Client: How does a small protein cover exposed hydrophobic strands that are bordered by charged side chains and polar backbone? That is the problem at this site on a bacterial peptidase A2 domain-containing protein.

The target sequence is: MAKTQRFAFTEGYDTFGVPDALPKLPLTLTYRNSSVDVSGLLDTGASVNVLPYTVGIQLGAIWEEQTTSVILAGNLAPVEARGLLVSAQIGSFEPVRLVFAWCLSDDVPLLLGRMNFFLEFDVCFYRADLAFEVHSKKE

The starting minibinder is: MKKFTFEFDGYRIEVYQDEDDPNIYILDVYDAETGEYVTSKDIDISSDEIDDQFYDLIQYLFGKENNPSEYEIEERAAQLMILVLAGIEALQ

Folding the sequences together gives this model.
Amino acid sequence: MAKTQRFAFTEGYDTFGVPDALPKLPLTLTYRNSSVDVSGLLDTGASVNVLPYTVGIQLGAIWEEQTTSVILAGNLAPVEARGLLVSAQIGSFEPVRLVFAWCLSDDVPLLLGRMNFFLEFDVCFYRADLAFEVHSKKE
Amino acid sequence: MKKFTFEFDGYRIEVYQDEDDPNIYILDVYDAETGEYVTSKDIDISSDEIDDQFYDLIQYLFGKENNPSEYEIEERAAQLMILVLAGIEALQ
Repeated sequence: MAKTQRFAFTEGYDTFGVPDALPKLPLTLTYRNSSVDVSGLLDTGASVNVLPYTVGIQLGAIWEEQTTSVILAGNLAPVEARGLLVSAQIGSFEPVRLVFAWCLSDDVPLLLGRMNFFLEFDVCFYRADLAFEVHSKKE
Repeated sequence: MKKFTFEFDGYRIEVYQDEDDPNIYILDVYDAETGEYVTSKDIDISSDEIDDQFYDLIQYLFGKENNPSEYEIEERAAQLMILVLAGIEALQ
């Protein structure tokens, strides 16, 4: 099994409209019988993984089946969210379970945060190379 | 001592940080209707096995009655995990 994989940064713009390269990780999310290919922004400042509303809908999740809402209030505008457990396939790594705060809004980025993406993987950023490496903690 | 409390599926859960280890949070679980103590669980937010910690708690609370599937336990555990993690962030 590969233990480390390298990815290129993704071209984009920062919050000020300035061209920038972003560490977006391609991954496939699977929930029940549905899979969706997505790109998640690696964000060590995010306490939890964040999932936009329509992505959960595309996965076949039903908002009313998730029992309790919380309000996420960190650096984002307050938004209602519910927990959603999905399987994530990243490159050639073994699939892992990721828990997302599934938001009742599409005005949030798809974020991979400390709980629990960075518990499952280590990441090294090579900004001068416009690349990053993801290291699996699984054997 | 900062703490927060919420109701979850008929339980009242009080969450607070361990006095000695900043990565440890203690969940005290009470019956929401009677107020009686049910159990406690230590959650290590730095652990690679945090999912299993929430799974084990849910399995304990619900596993006796209706033989829930592993999927049902996993879904409940994910919901509880998000509630706890969001509450911890709000304390900071």

Consultant: The binder lays its second helix across target Val70, Gly83, Leu85 and Val99, while its acidic residues meet target Arg32 and Arg97. All the structures and binding outcomes here come from computation, and none from measurement. Each candidate is compared with the parent, the best design so far, and edits are always to the binder.

Client: What does Ile50Val/Tyr71Trp do?

Consultant: It is predicted to be neutral, so the parent stays. Valine rests against target Met115, while tryptophan trades hydrogen bonds to target Tyr31 and Arg32 for packing against Leu85 and Arg97. The gains and losses may cancel.

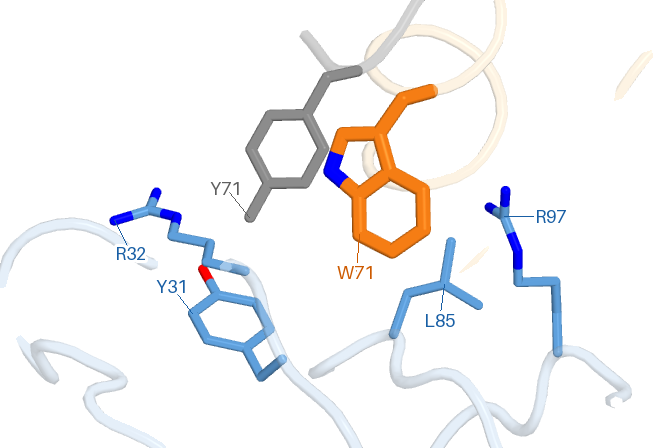
Tyr71Trp, with the old side chain in gray, the new in orange, and target Tyr31, Arg32, Leu85 and Arg97 in blue. These views use one predicted model apiece and draw its polar contacts as dashes; the description keeps to bonds found in a majority of the models.

Client: And Phe8Met, in the first strand?

Consultant: Predicted affinity is lower. Phenylalanine only grazes target Thr67 and Thr68, and this candidate cannot be placed reliably, so contacts explain little. The ring might support the binder's own fold.

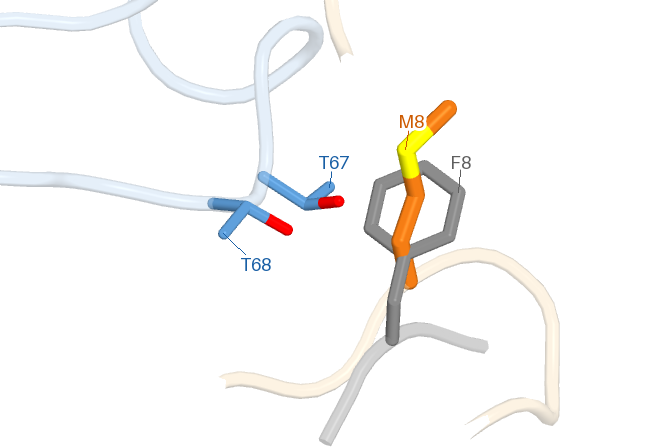
Phe8Met beside target Thr67 and Thr68.

Client: What about Ile50Ala, in the first helix?

Consultant: It is predicted to be harmless, though no gain. Isoleucine skims target Met115 and Leu119, and alanine sits against Met115, so bulk seems unnecessary here.

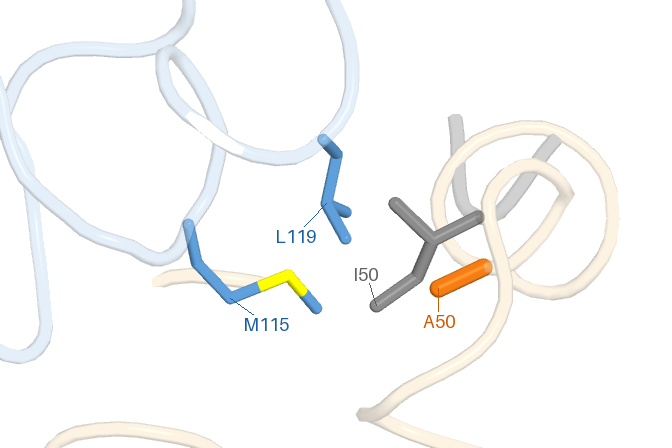
Ile50Ala with target Met115 and Leu119.

Client: How does Asp48Tyr fare?

Consultant: Computed binding holds level. This loop aspartate lies at the fringe of target Leu119, Glu120 and Lys137. Tyrosine merely brushes Leu119, apparently finding little surface to cover.

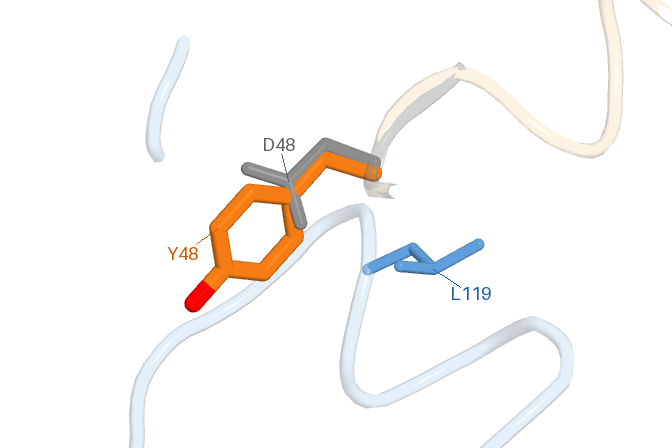
Asp48Tyr near target Leu119, with the old binder laid onto the new pose.

Client: And Ala86Val, in the second helix?

Consultant: Predicted affinity is higher, and this candidate becomes the parent. Alanine reaches only target Val70, whereas valine also meets Leu72. Its two extra methyl groups probably cover more of that hydrophobic strand, although contacts elsewhere change too.

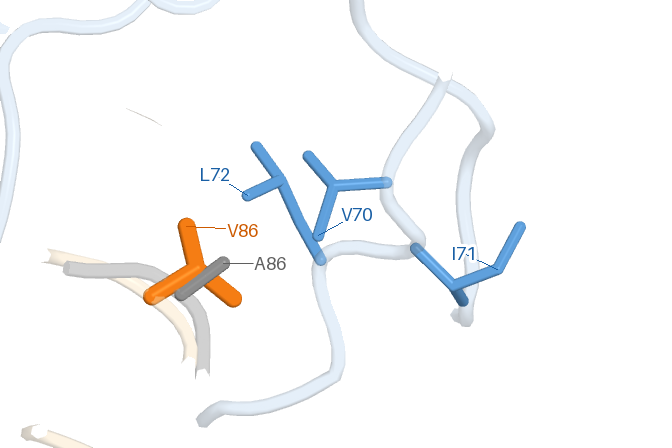
Ala86Val against target Val70, Ile71 and Leu72.

Client: What happens with Ile82Leu?

Consultant: The edit is predicted to be neutral and is not kept. Leucine retains target Gly83 and Ala101 but exchanges Val99 and Phe100 for Val70 and Arg82. This central patch seems to accept either aliphatic shape.

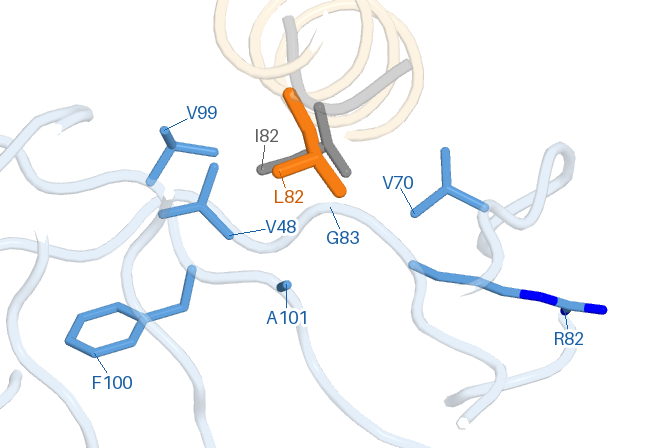
Ile82Leu among target Val70, Arg82, Gly83, Val99, Phe100 and Ala101.

Client: And Ala78Leu?

Consultant: Computed binding goes down sharply. Alanine fits against target Leu84 and Leu85, and with leucine there is no dependable pose. The helix probably lies too close to that strand to admit a large side chain.

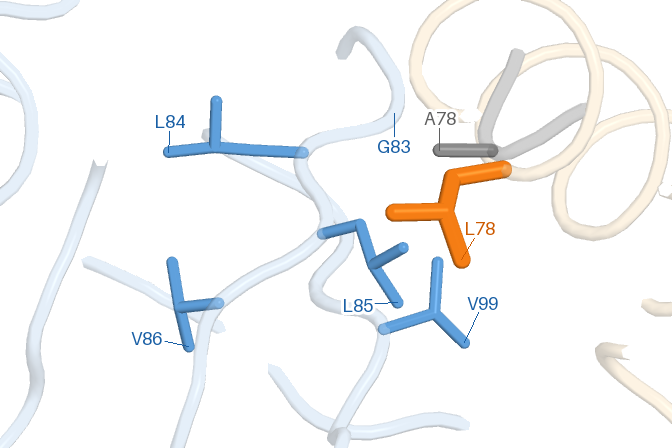
Ala78Leu laid onto the parent's pose, near target Gly83, Leu84, Leu85 and Val99.

Client: What does Ile50Arg do?

Consultant: It is predicted to be strongly deleterious. In this parent, isoleucine lightly contacts target Asn116 and Leu119. The candidate has no trustworthy pose, but since alanine and valine are tolerated, arginine's length or charge is the likely problem.

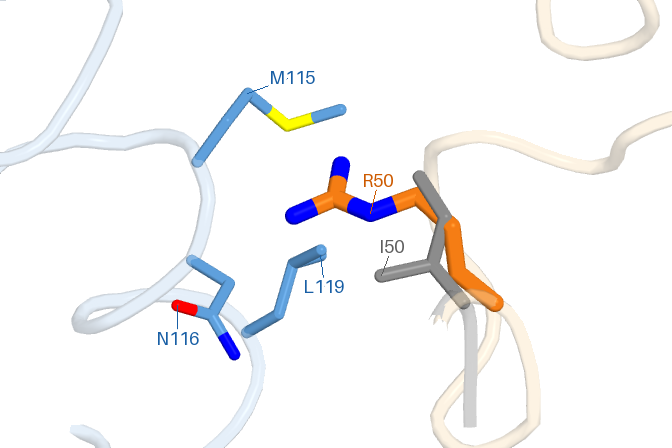
Ile50Arg laid onto the parent's pose, near target Met115, Asn116 and Leu119.

Client: How about Glu89Gly?

Consultant: Predicted affinity is about the same, and glutamate stays. Glycine gives up a salt bridge to target Arg114 and most of the contact with Ser47, suggesting that these interactions near the helix end contribute little overall.

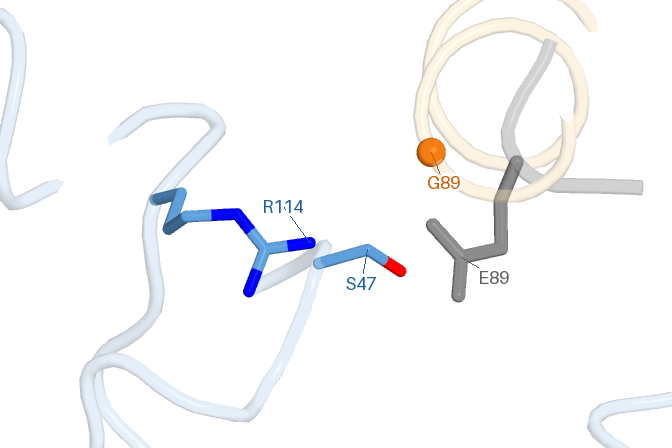
Glu89Gly with target Ser47 and Arg114.

Client: And Gln79Met?

Consultant: Predicted affinity is far lower. Glutamine, midway along the second helix, hydrogen-bonds to target Gln66 and the backbone of Gly83. Methionine leaves the pose uncertain, plausibly because it cannot replace the amide's bonds.

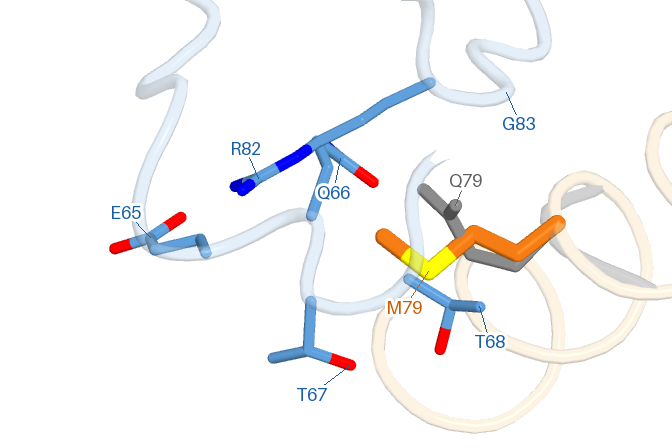
Gln79Met laid onto the parent's pose, near target Gln66, Thr67, Thr68 and Gly83.

Client: What about Asp51Phe?

Consultant: Computed binding goes up greatly, making this the parent, with Val86 retained. Aspartate forms a salt bridge from the first helix to target Arg97; phenylalanine instead lies against Leu85, Arg97 and Val99. Burying that hydrophobic surface is probably worth more than an exposed ion pair.

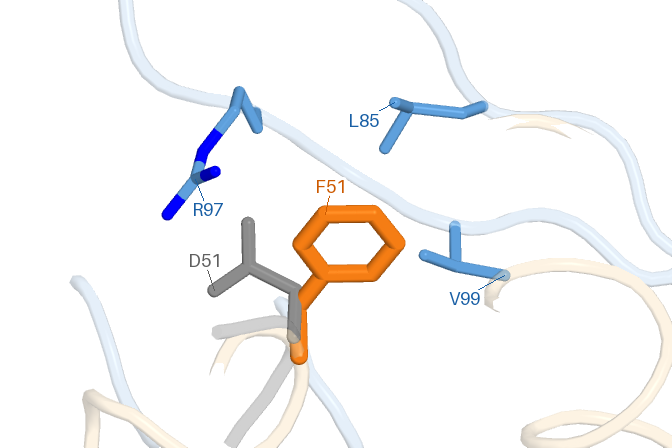
Asp51Phe with target Leu85, Arg97 and Val99.

Client: And Phe51Leu?

Consultant: That is predicted to be harmful. Leucine keeps target Arg97 and Val99 but loses Leu85, which suggests that spanning the patch takes the broader ring.

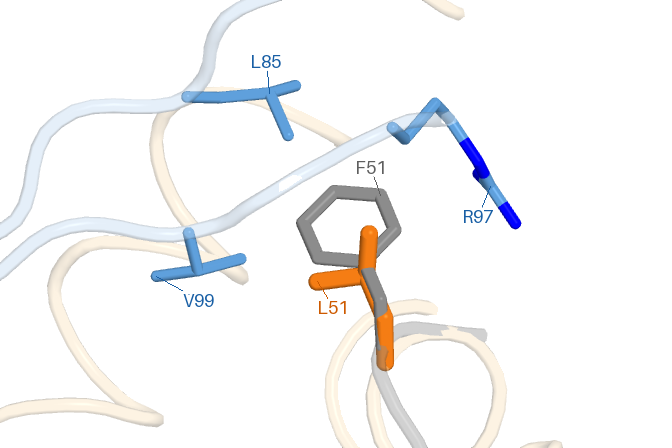
Phe51Leu beside target Leu85, Arg97 and Val99.

Client: How does Glu75Asp/Leu83Lys fare?

Consultant: The pair is predicted to be beneficial, and both edits join the parent. Aspartate keeps the salt bridge to target Arg32 but drops the hydrogen bond to Tyr31. Lysine preserves leucine's packing against target Thr68 and Val70 and adds a hydrogen bond to the Ser69 backbone. Binder Gln79 also gains one to the backbone of target Thr67. These bonds may explain the gain, but neither edit can be credited alone.

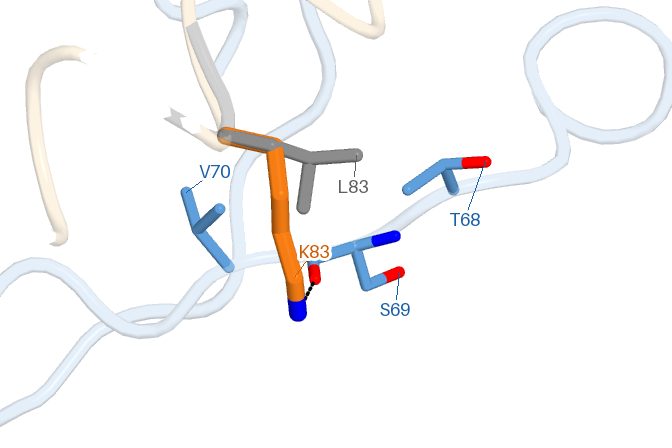
Leu83Lys with target Thr68, Ser69 and Val70.

Client: What does Ala78Thr do?

Consultant: Computed binding goes down. Threonine adds target Gly83 to alanine's contacts with Leu84 and Leu85, but neighbouring binder Gln79 switches a backbone hydrogen bond from target Thr67 to Gly83. Even modest bulk may disturb how the helix sits.

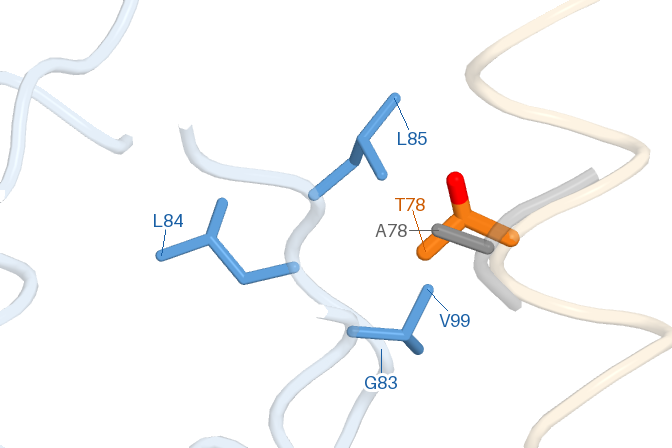
Ala78Thr against target Gly83, Leu84, Leu85 and Val99.

Client: And Asp48Asn?

Consultant: It is predicted to be neutral. Both side chains rest on target Leu119, so the charge appears dispensable.

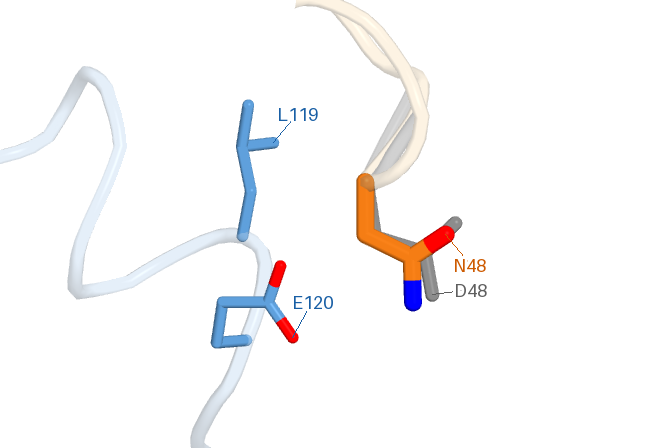
Asp48Asn near target Leu119 and Glu120.

Client: What about Asp48Glu?

Consultant: Computed binding hardly moves, and aspartate stays. Glutamate replaces the packing against target Leu119 with glancing contacts to Leu119, Glu120 and Lys137, as suits a peripheral position.

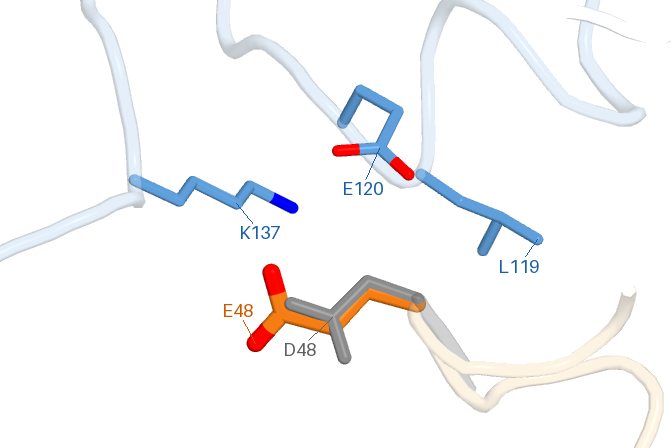
Asp48Glu near target Leu119, Glu120 and Lys137.

Client: And Tyr71Asp?

Consultant: It is predicted to be harmless, without displacing the parent. Aspartate keeps tyrosine's contact with target Arg32 and adds a salt bridge, whose benefit may be offset by the cost of shedding water.

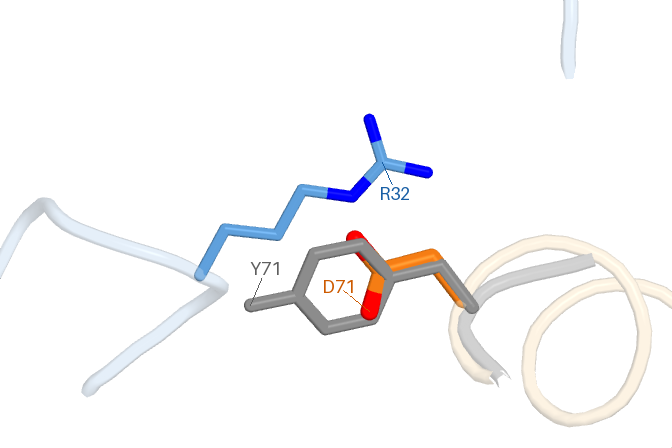
Tyr71Asp beside target Arg32.

Client: What happens with Gln79Ile/Ile82Phe?

Consultant: Predicted affinity is much lower. Isoleucine touches target Thr68 but loses glutamine's hydrogen bonds to the Thr67 and Thr68 backbone. Phenylalanine gains target Val70 while losing Val48 and Phe100, and the binder shifts position. Lost polar bonds, crowding by the ring or both could be responsible.

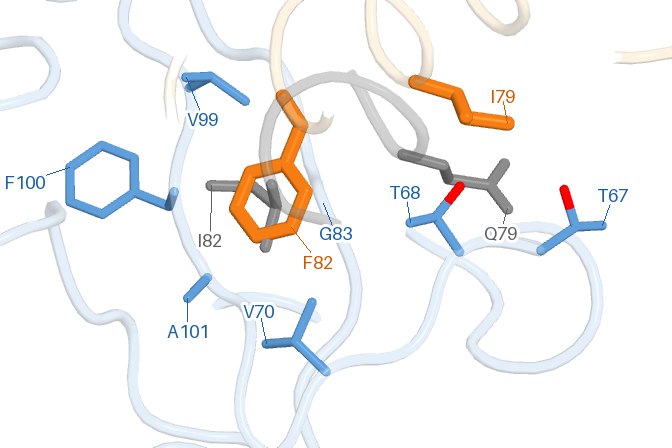
Gln79Ile/Ile82Phe among target Thr67, Thr68, Val70, Gly83, Val99, Phe100 and Ala101.

Client: And Phe51Val/Lys83Trp?

Consultant: Together they are predicted to be deleterious. Valine keeps target Leu85 and Arg97 but falls short of Val99. Tryptophan covers target Thr68 and Val70 without lysine's bond to the Ser69 backbone. Either loss may matter.

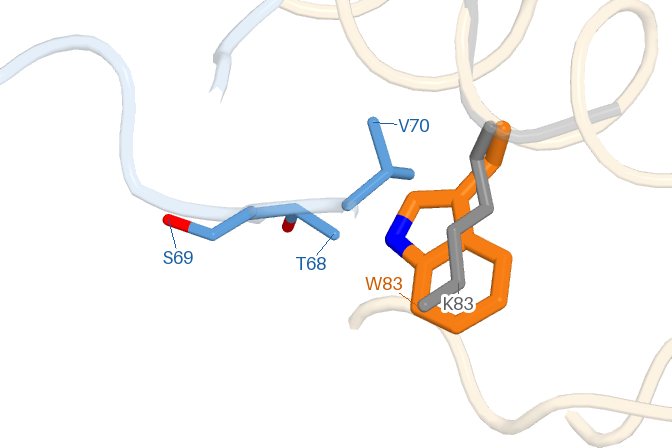
Lys83Trp with target Thr68, Ser69 and Val70.

Client: Which design comes out best?

Consultant: The one carrying Asp51Phe/Glu75Asp/Leu83Lys/Ala86Val, whose predicted affinity is far higher than the starting design's, with a confidently modelled interface.

Its sequence is: MKKFTFEFDGYRIEVYQDEDDPNIYILDVYDAETGEYVTSKDIDISSDEIFDQFYDLIQYLFGKENNPSEYEIEDRAAQLMIKVLVGIEALQ

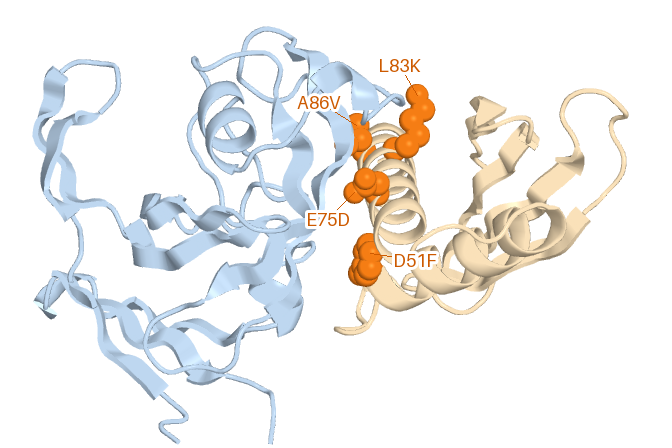
The final complex, with the target in pale blue, the binder in pale orange and side chains that differ from the start as orange spheres.

Client: So what does this target want from a binder?

Consultant: The predictions favor a closely seated helix with hydrophobic cover around it. That means an aromatic ring at binder position 51 spanning target Leu85, Arg97 and Val99, isoleucine or leucine at binder 82 over target Gly83 and Ala101, and valine at binder 86 reaching target Val70 and Leu72. Binder 78 does best as a small alanine.

Along the polar edge, they favor binder Gln79 bonding to the target backbone and, as a pair, binder Asp75 facing target Arg32 with binder Lys83 reaching the backbone of target Ser69. Binder positions 48, 71 and 89 tolerate the replacements tried, while Phe8 is preferred to methionine. The things to avoid in the binder are extra bulk at 78, a nonpolar residue at 79, arginine at 50 and a smaller side chain in place of the ring at 51.